# An antibody Fv against a DUF1127 protein

The target is a DUF1127 domain-containing protein from unclassified Alphaproteobacteria. Its site is largely helical, mixing nonpolar side chains with acidic and basic ones.

Target sequence: MSIATRIAHEIPSALAVAKEVMASVSGFFSAFSRANSAAHAYDRLNHLSDAQLAARGLSREMLGEYISDMYLTD

Starting Fv: VH: EVQLVESGGGLVQPGGSLRLSCAASGFIVRRRGIHWVRQAPGKGLEWVAYIYARAGTTSYADSVKGRFTISADTSKNTAYLQMNSLRAEDTAVYYCAREDQYLDSDDDGEVVPVFEYWGQGTLVTVSS VL: DIQMTQSPSSLSASVGDRVTITCRASQSIGSLLAWYQQKPGKAPKLLIYSASTLQSGVPSRFSGSRSGTDFTLTISSLQPEDFATYYCQQSFIVRWTFGQGTKVEIK

Here is the predicted structure of the unmutated complex.
């Protein structure tokens, strides 16, 4: 399996996960939508300077964990 | 459903101590920013303190720094506000609120902290 | 700390009136401002975040705007359920601060 196939698989794998969630539980869109929102939120916060993050009470080190807690748990 | 329930308020003398509890359900306290916001009778809202227990991050308003301590107990899914050296001006309804980070829906959307979920409040009266 | 100066402190209005509340930040906060509604005996309710973005489930008669460090909450046609106290809040710098509140009363 090529690297290009693995990269393409991540995108198709996210779609496959979304379809599986839709098939098994009411609210399947919720999980896929939250993953997209988490990626956007992480990207926006990660573009801030270290000083800007500190002003909000955040650090760059905590961002991945923080966003995961906010969007991907529960 | 997300719920926050404050308790531990009451009447206390100046210089006394009191511990407030914020019991949470529908989410894990350790994984969210938890804030205390107070409101003196007939007055406006005043932010008091913040904890994000997963990272060990806390912050306090100048009016309470050195006297109040915010903490969380993961096993009880509860945040606490330990209030020492209480003063008459600390008399207020104390709310706990969960921080959410919303992505603005507009094109250049920012991630902004908001307080969507609040408890019902608990009254602290500091009087001789 | 950033001071949030809110005006007016109170106003009287009739159902159907257009109501405007202003909030000024003591320094630049970008669009990191939220508006809350509070009724007696209740916790605050989020109306608007990011200065102008309406929270889900909030009626479209509510709107927010920003000009520099001046922020405005507008209720285009006041309804009976809108009689409450309104607060702005900055979230630009930790030690977040609220405006003093604006009480909207029935004339």

All structures and binding effects here are computed rather than measured. Binder residues are marked HC (heavy chain) or LC (light chain), and unmarked residues belong to the target. Numbering is sequential along each chain. Each variant is made from, and compared with, the baseline, the best design so far.

## CDR-H3 and its neighbours

Problem 1. Does the HC Q101V + LC V94I variant bind less well than the starting design?

Solution. No, it is predicted to bind better and becomes the baseline. HC V101 gives up a hydrogen bond to Y66 but still lies against Y66 and M70. LC I94 keeps its backbone bond to A55 and extends its packing from R56 to A55 and G57. Better nonpolar fit may explain the gain, though neither mutation is isolated.

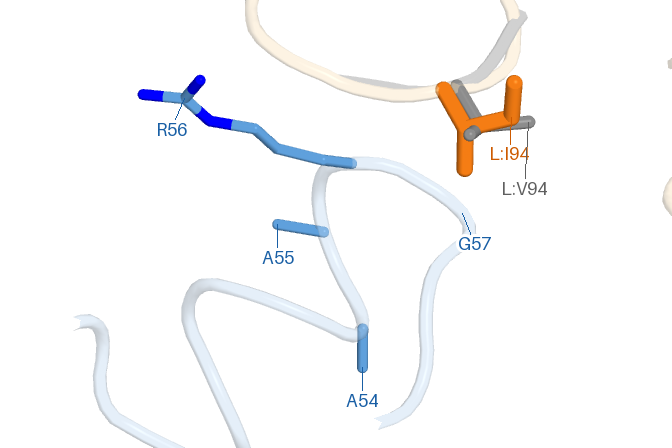
LC V94I beside A55, R56 and G57, with the old side chain gray, the new one orange and target residues blue. Dashes in these pictures mark polar contacts in a single prediction; the text counts only contacts that most of the models share.

Problem 2. Suppose HC Y50D + HC V111W were introduced. What would happen to binding?

Solution. It would probably weaken greatly. No reliable pose emerges. HC V111 fits against A41, R44 and L45, where tryptophan may be too large, while HC D50 would put a charge near nonpolar L58 and M62.

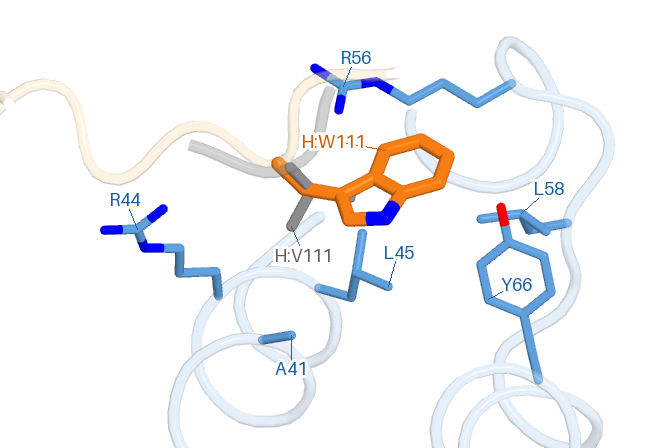
HC V111W with A41, R44, L45 and R56.

Problem 3. Is HC G33L + HC V101Q + LC I93V a poorer binder than the baseline?

Solution. No, it is predicted to be about equivalent, and the baseline stays. HC L33 adds packing against Y66, HC Q101 regains its hydrogen bond there, and LC position 93 still only grazes A55. HC Y52 loses its bonds to the E65 and Y66 backbone, so gains and losses may cancel.

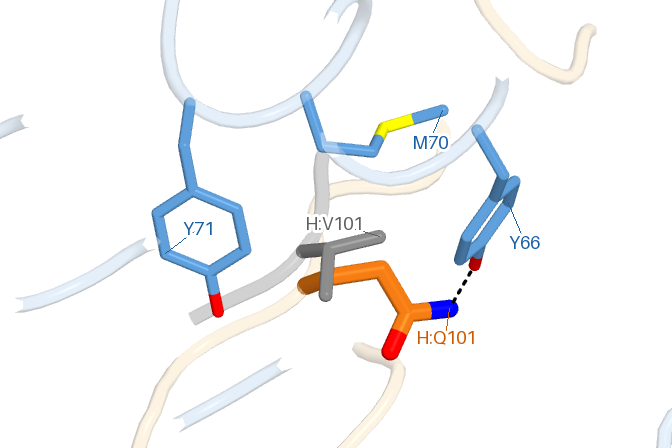
HC V101Q with Y66, M70 and Y71.

Problem 4. Summarise the binding consequence of HC E99F + LC F92D.

Solution. Reduced binding is predicted. The variant cannot be placed confidently, but phenylalanine cannot reproduce the hydrogen bond from HC E99 to Y66. Removing the LC F92 ring, which skims A55 and R56, may also matter.

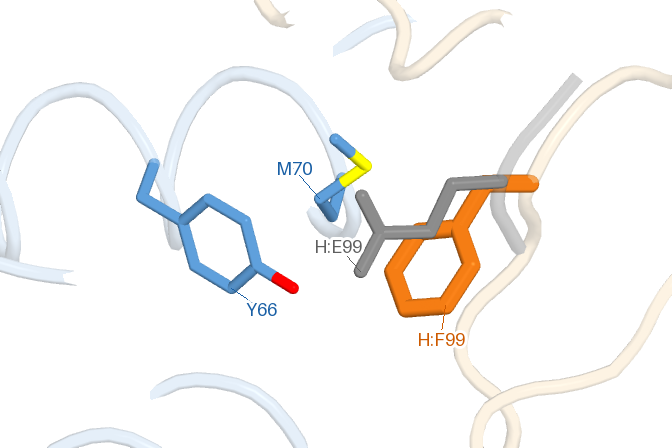
HC E99F with Y66 and M70.

## CDR-H1 alongside CDR-H3

Problem 5. Should I expect HC R31S + HC V101Q to boost binding?

Solution. No, expect a decline. The short HC S31 still touches D69 but no longer reaches T73. HC Q101 bonds to Y66, while HC Y52 again loses two bonds to the target backbone. The same glutamine is tolerated in Problem 3, which casts suspicion on the serine, although HC L33 may compensate there.

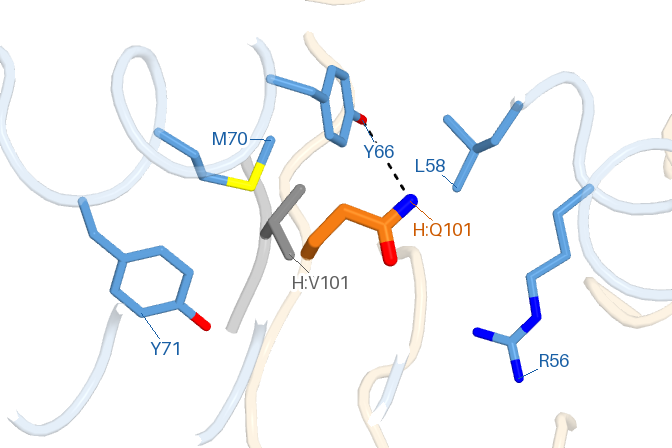
HC V101Q with R56, L58, Y66, M70 and Y71.

Problem 6. Does HC R31S + HC V101Q + HC E110D bind less well than the baseline?

Solution. Yes, less well, by prediction. The T73 contact is again lost. In addition, HC E110 forms salt bridges with R44 and R56, whereas the shorter aspartate here scarcely reaches R44. The other two mutations already do harm together, so its own cost is unclear.

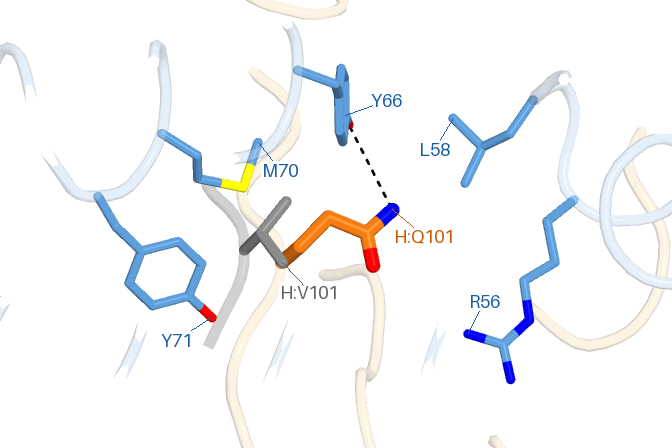
HC V101Q among R56, L58, Y66, M70 and Y71.

Problem 7. Suppose HC G33A + HC D104S were introduced. What would happen to binding?

Solution. It would likely improve, and this variant becomes the baseline. Direct contacts do not explain why: HC position 33 still only brushes M70, and HC position 104 has no lasting contact either way. New hydrogen bonds from HC Y50 to the G57 backbone and from the HC G109 backbone to H40 suggest that the loops settle differently.

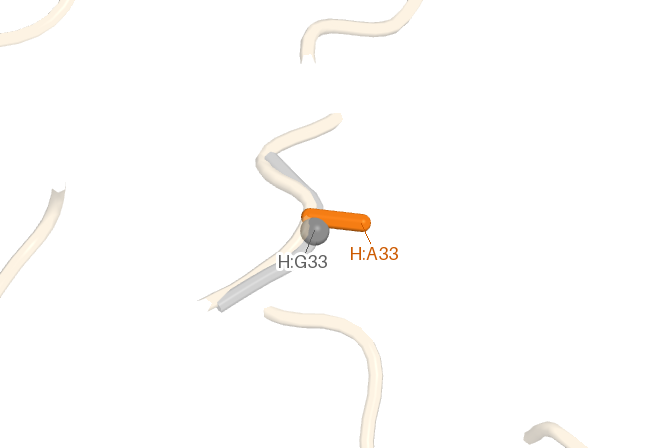
HC G33A, with no target residue near enough to draw.

## Around E65 to Y71

Problem 8. Is HC R54S + HC V111L a poorer binder than the baseline?

Solution. Yes, it is modelled as poorer. Serine replaces the salt bridge between HC R54 and D69 with a hydrogen bond, probably a worse match for this acidic patch. HC L111 still meets A41 and L45 but loses the backbone bond to R56. Either loss could contribute.

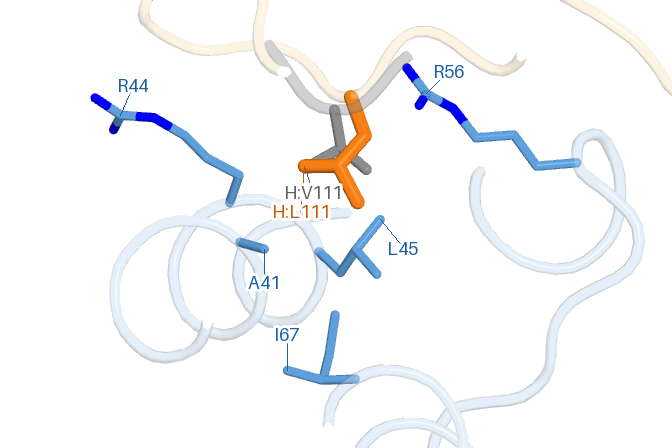
HC V111L with A41, R44, L45 and R56.

Problem 9. Summarise the binding consequence of HC R32K + HC V101Y.

Solution. Reduced binding is expected. HC K32 bonds to the D69 backbone but gives up arginine's packing against M70. HC Y101 bonds to Y66 but loses both packing and a backbone bond with Y71. The new hydrogen bonds apparently do not repay the lost fit.

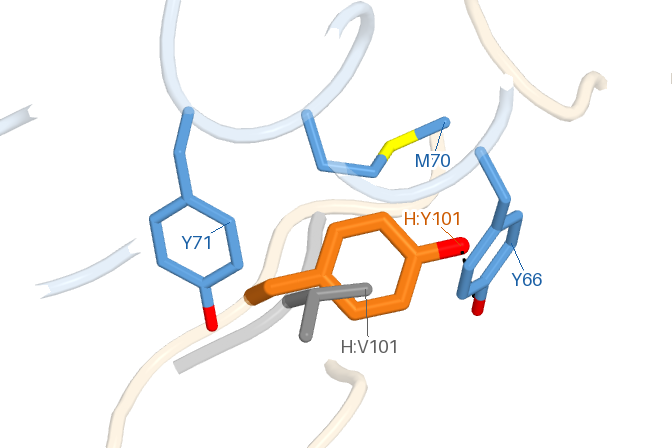
HC V101Y with Y66, M70 and Y71.

Problem 10. Should I expect HC V101Q + HC S104D + LC I94V to boost binding?

Solution. No, expect a decline. HC Q101 trades packing against Y71 for a bond to Y66, LC V94 loses G57, and HC D104 makes no stable contact. This is the starting design with only HC G33A, so the three mutations undone here appear useful as a group.

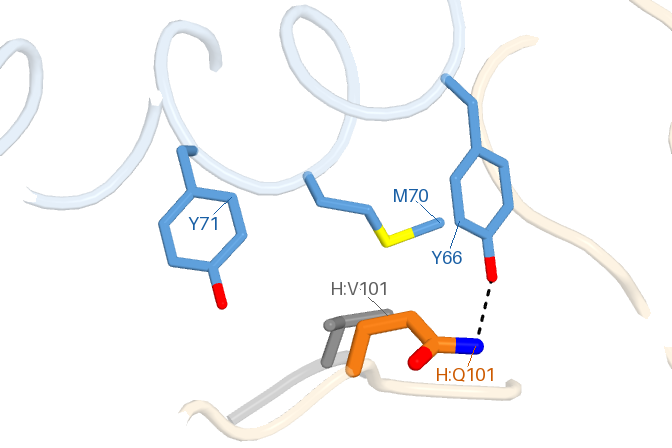
HC V101Q beside Y66, M70 and Y71.

Problem 11. Does HC R31Y + HC R32L + LC F92I bind less well than the baseline?

Solution. Yes, it is predicted to bind far less well. Its pose is uncertain. In the baseline, HC R31 and HC R32 rest against D69 and M70, and their charge plausibly suits the target's acidic end. The effect of losing LC F92 cannot be separated out.

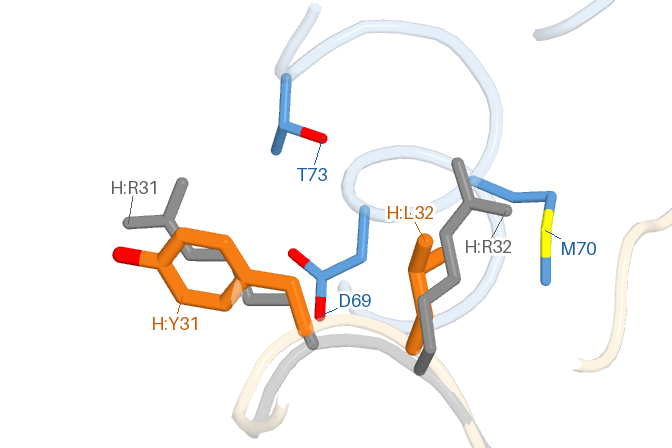
HC R31Y + HC R32L with D69, M70 and T73.

Problem 12. Suppose HC R31Y + HC R32Y were introduced. What would happen to binding?

Solution. It would probably weaken sharply. Again there is no dependable pose, and with LC F92 intact, replacing the arginine pair is enough to cause the drop. Neutral rings seem poor substitutes for flexible, positive side chains near D69 and D74.

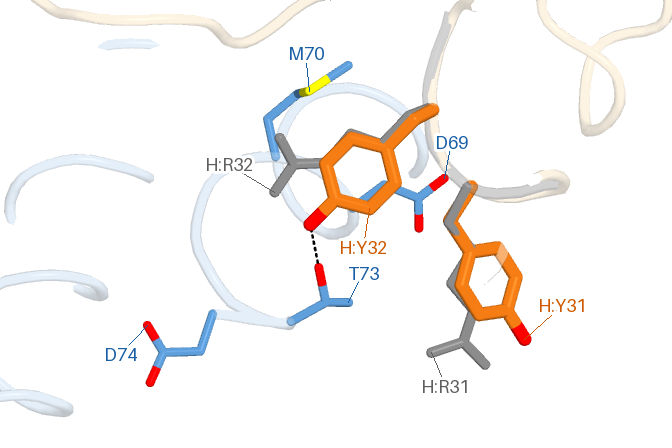
HC R31Y + HC R32Y with D69, M70, T73 and D74.

## CDR-H2 and its partners

Problem 13. Is HC Y52E + HC R54K a poorer binder than the baseline?

Solution. Yes, it is predicted to be much poorer. No trustworthy pose is found. HC Y52 normally covers M62 and Y66 and bonds to D69 and the target backbone. Glutamate removes that ring and may repel E65 and D69, while lysine keeps the charge of HC R54 but not its geometry.

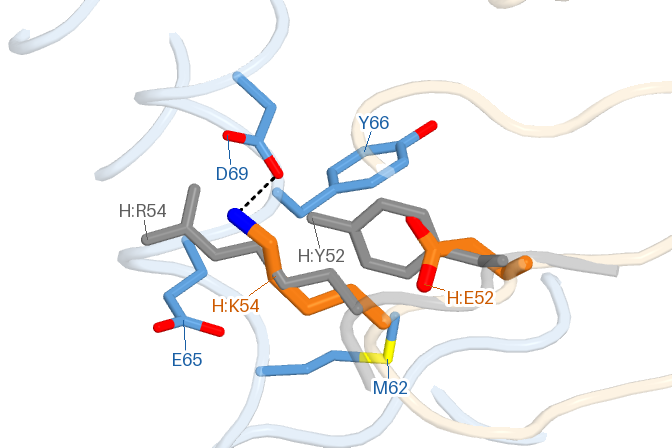
HC Y52E + HC R54K with M62, E65, Y66 and D69.

Problem 14. Summarise the binding consequence of HC R54Y + HC V111D + LC F92L.

Solution. Greatly reduced binding is predicted. Without a convincing pose, the old contacts are the guide. HC Y54 cannot form the D69 salt bridge, and HC D111 would press a charge against nonpolar A41 and L45. The part played by LC F92L is unknown.

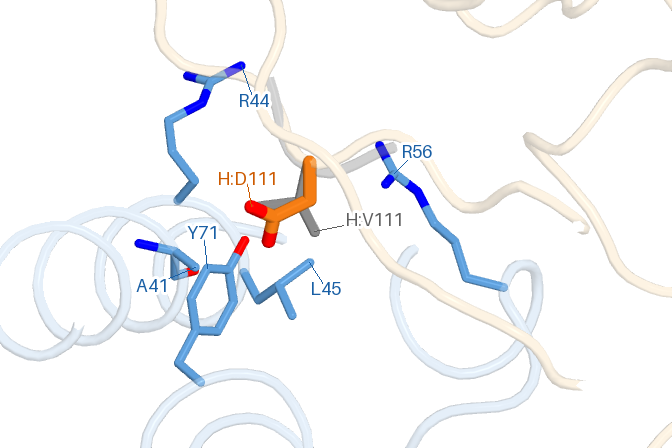
HC V111D, laid onto the earlier design's pose, with A41, R44, L45 and R56.

Problem 15. Should I expect HC Y52I + HC L103I to boost binding?

Solution. No, expect a decline. HC I52 retains packing against M62 and Y66 but loses tyrosine's hydrogen bonds to E65, Y66 and D69. This suggests the hydroxyl matters, although HC I103 also loses contact with S37.

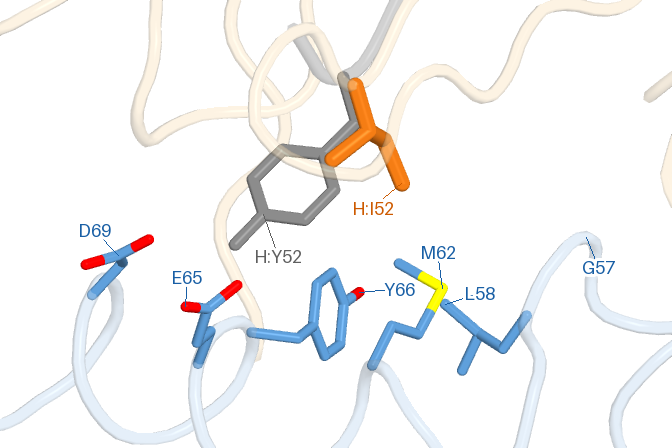
HC Y52I with M62, E65, Y66 and D69.

## Around R44, R56 and Y66

Problem 16. Does HC A33V + HC E110D + LC L32F bind less well than the baseline?

Solution. No, it is predicted to bind better and becomes the baseline. HC V33 packs against Y66 and M70, and LC F32 against R56, where their predecessors make only glancing contact. Unlike in Problem 6, HC D110 keeps both salt bridges and also leans on R44, so its reach seems to depend on its surroundings. Together, these contacts may outweigh the lost backbone bond between HC V101 and Y71.

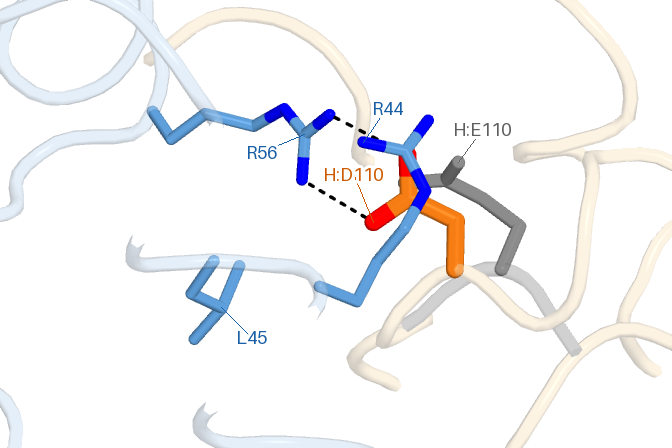
HC E110D with R44, L45 and R56.

Problem 17. Suppose HC E99D + HC D107P + LC F32I were introduced. What would happen to binding?

Solution. It would probably weaken. The shorter HC D99 loses the Y66 hydrogen bond and M70 packing, HC P107 gives up a faint R44 contact, and LC I32 hardly reaches R56. HC V33 also loses its packing, so the cost may be shared.

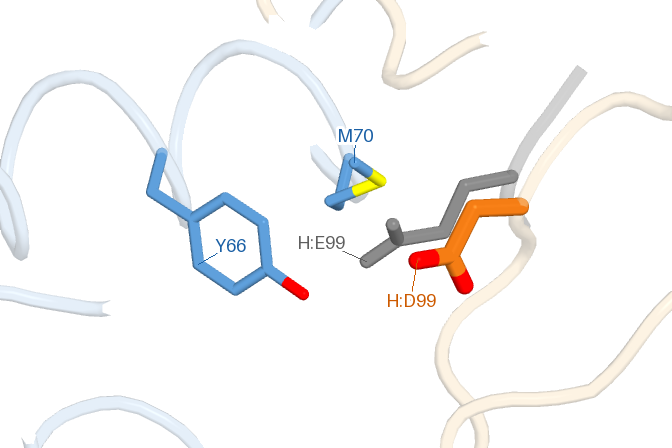
HC E99D with Y66 and M70.

## The whole interface

The best design is the variant from Problem 16, which differs from the start by HC G33V + HC Q101V + HC D104S + HC E110D + LC L32F + LC V94I. It is predicted to bind far better than the start, with moderate confidence in the modelled interface.

Final Fv: VH: EVQLVESGGGLVQPGGSLRLSCAASGFIVRRRVIHWVRQAPGKGLEWVAYIYARAGTTSYADSVKGRFTISADTSKNTAYLQMNSLRAEDTAVYYCAREDVYLSSDDDGDVVPVFEYWGQGTLVTVSS VL: DIQMTQSPSSLSASVGDRVTITCRASQSIGSFLAWYQQKPGKAPKLLIYSASTLQSGVPSRFSGSRSGTDFTLTISSLQPEDFATYYCQQSFIIRWTFGQGTKVEIK

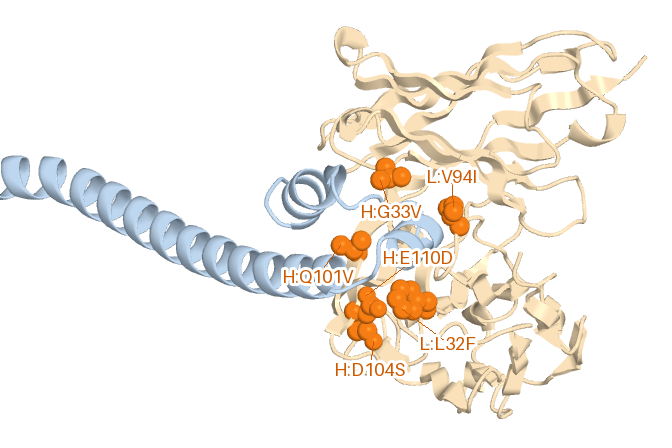
The final complex, with the target pale blue, the binder pale orange and side chains that differ from the start as orange spheres.

Because mutations come in groups, preferences at single positions are inferences. Around Y66, M70 and Y71, the predictions favor compact nonpolar side chains, HC V33 and HC V101, with HC E99 long enough to bond to Y66. Near E65 and D69, they favor the positive HC R31, HC R32 and HC R54, along with the ring and hydroxyl of HC Y52.

Across the site, they favor HC L103 against S37, H40 and A41, a small hydrophobic HC V111 against A41 and L45, and an acid at HC position 110 that reaches both R44 and R56. The aromatic LC F32 covers R56, and the branched LC I94 reaches G57.

They argue against replacing the HC arginines, shortening HC E99, adding large rings at HC positions 99, 101 or 111, and placing acids at HC positions 50, 52 or 111.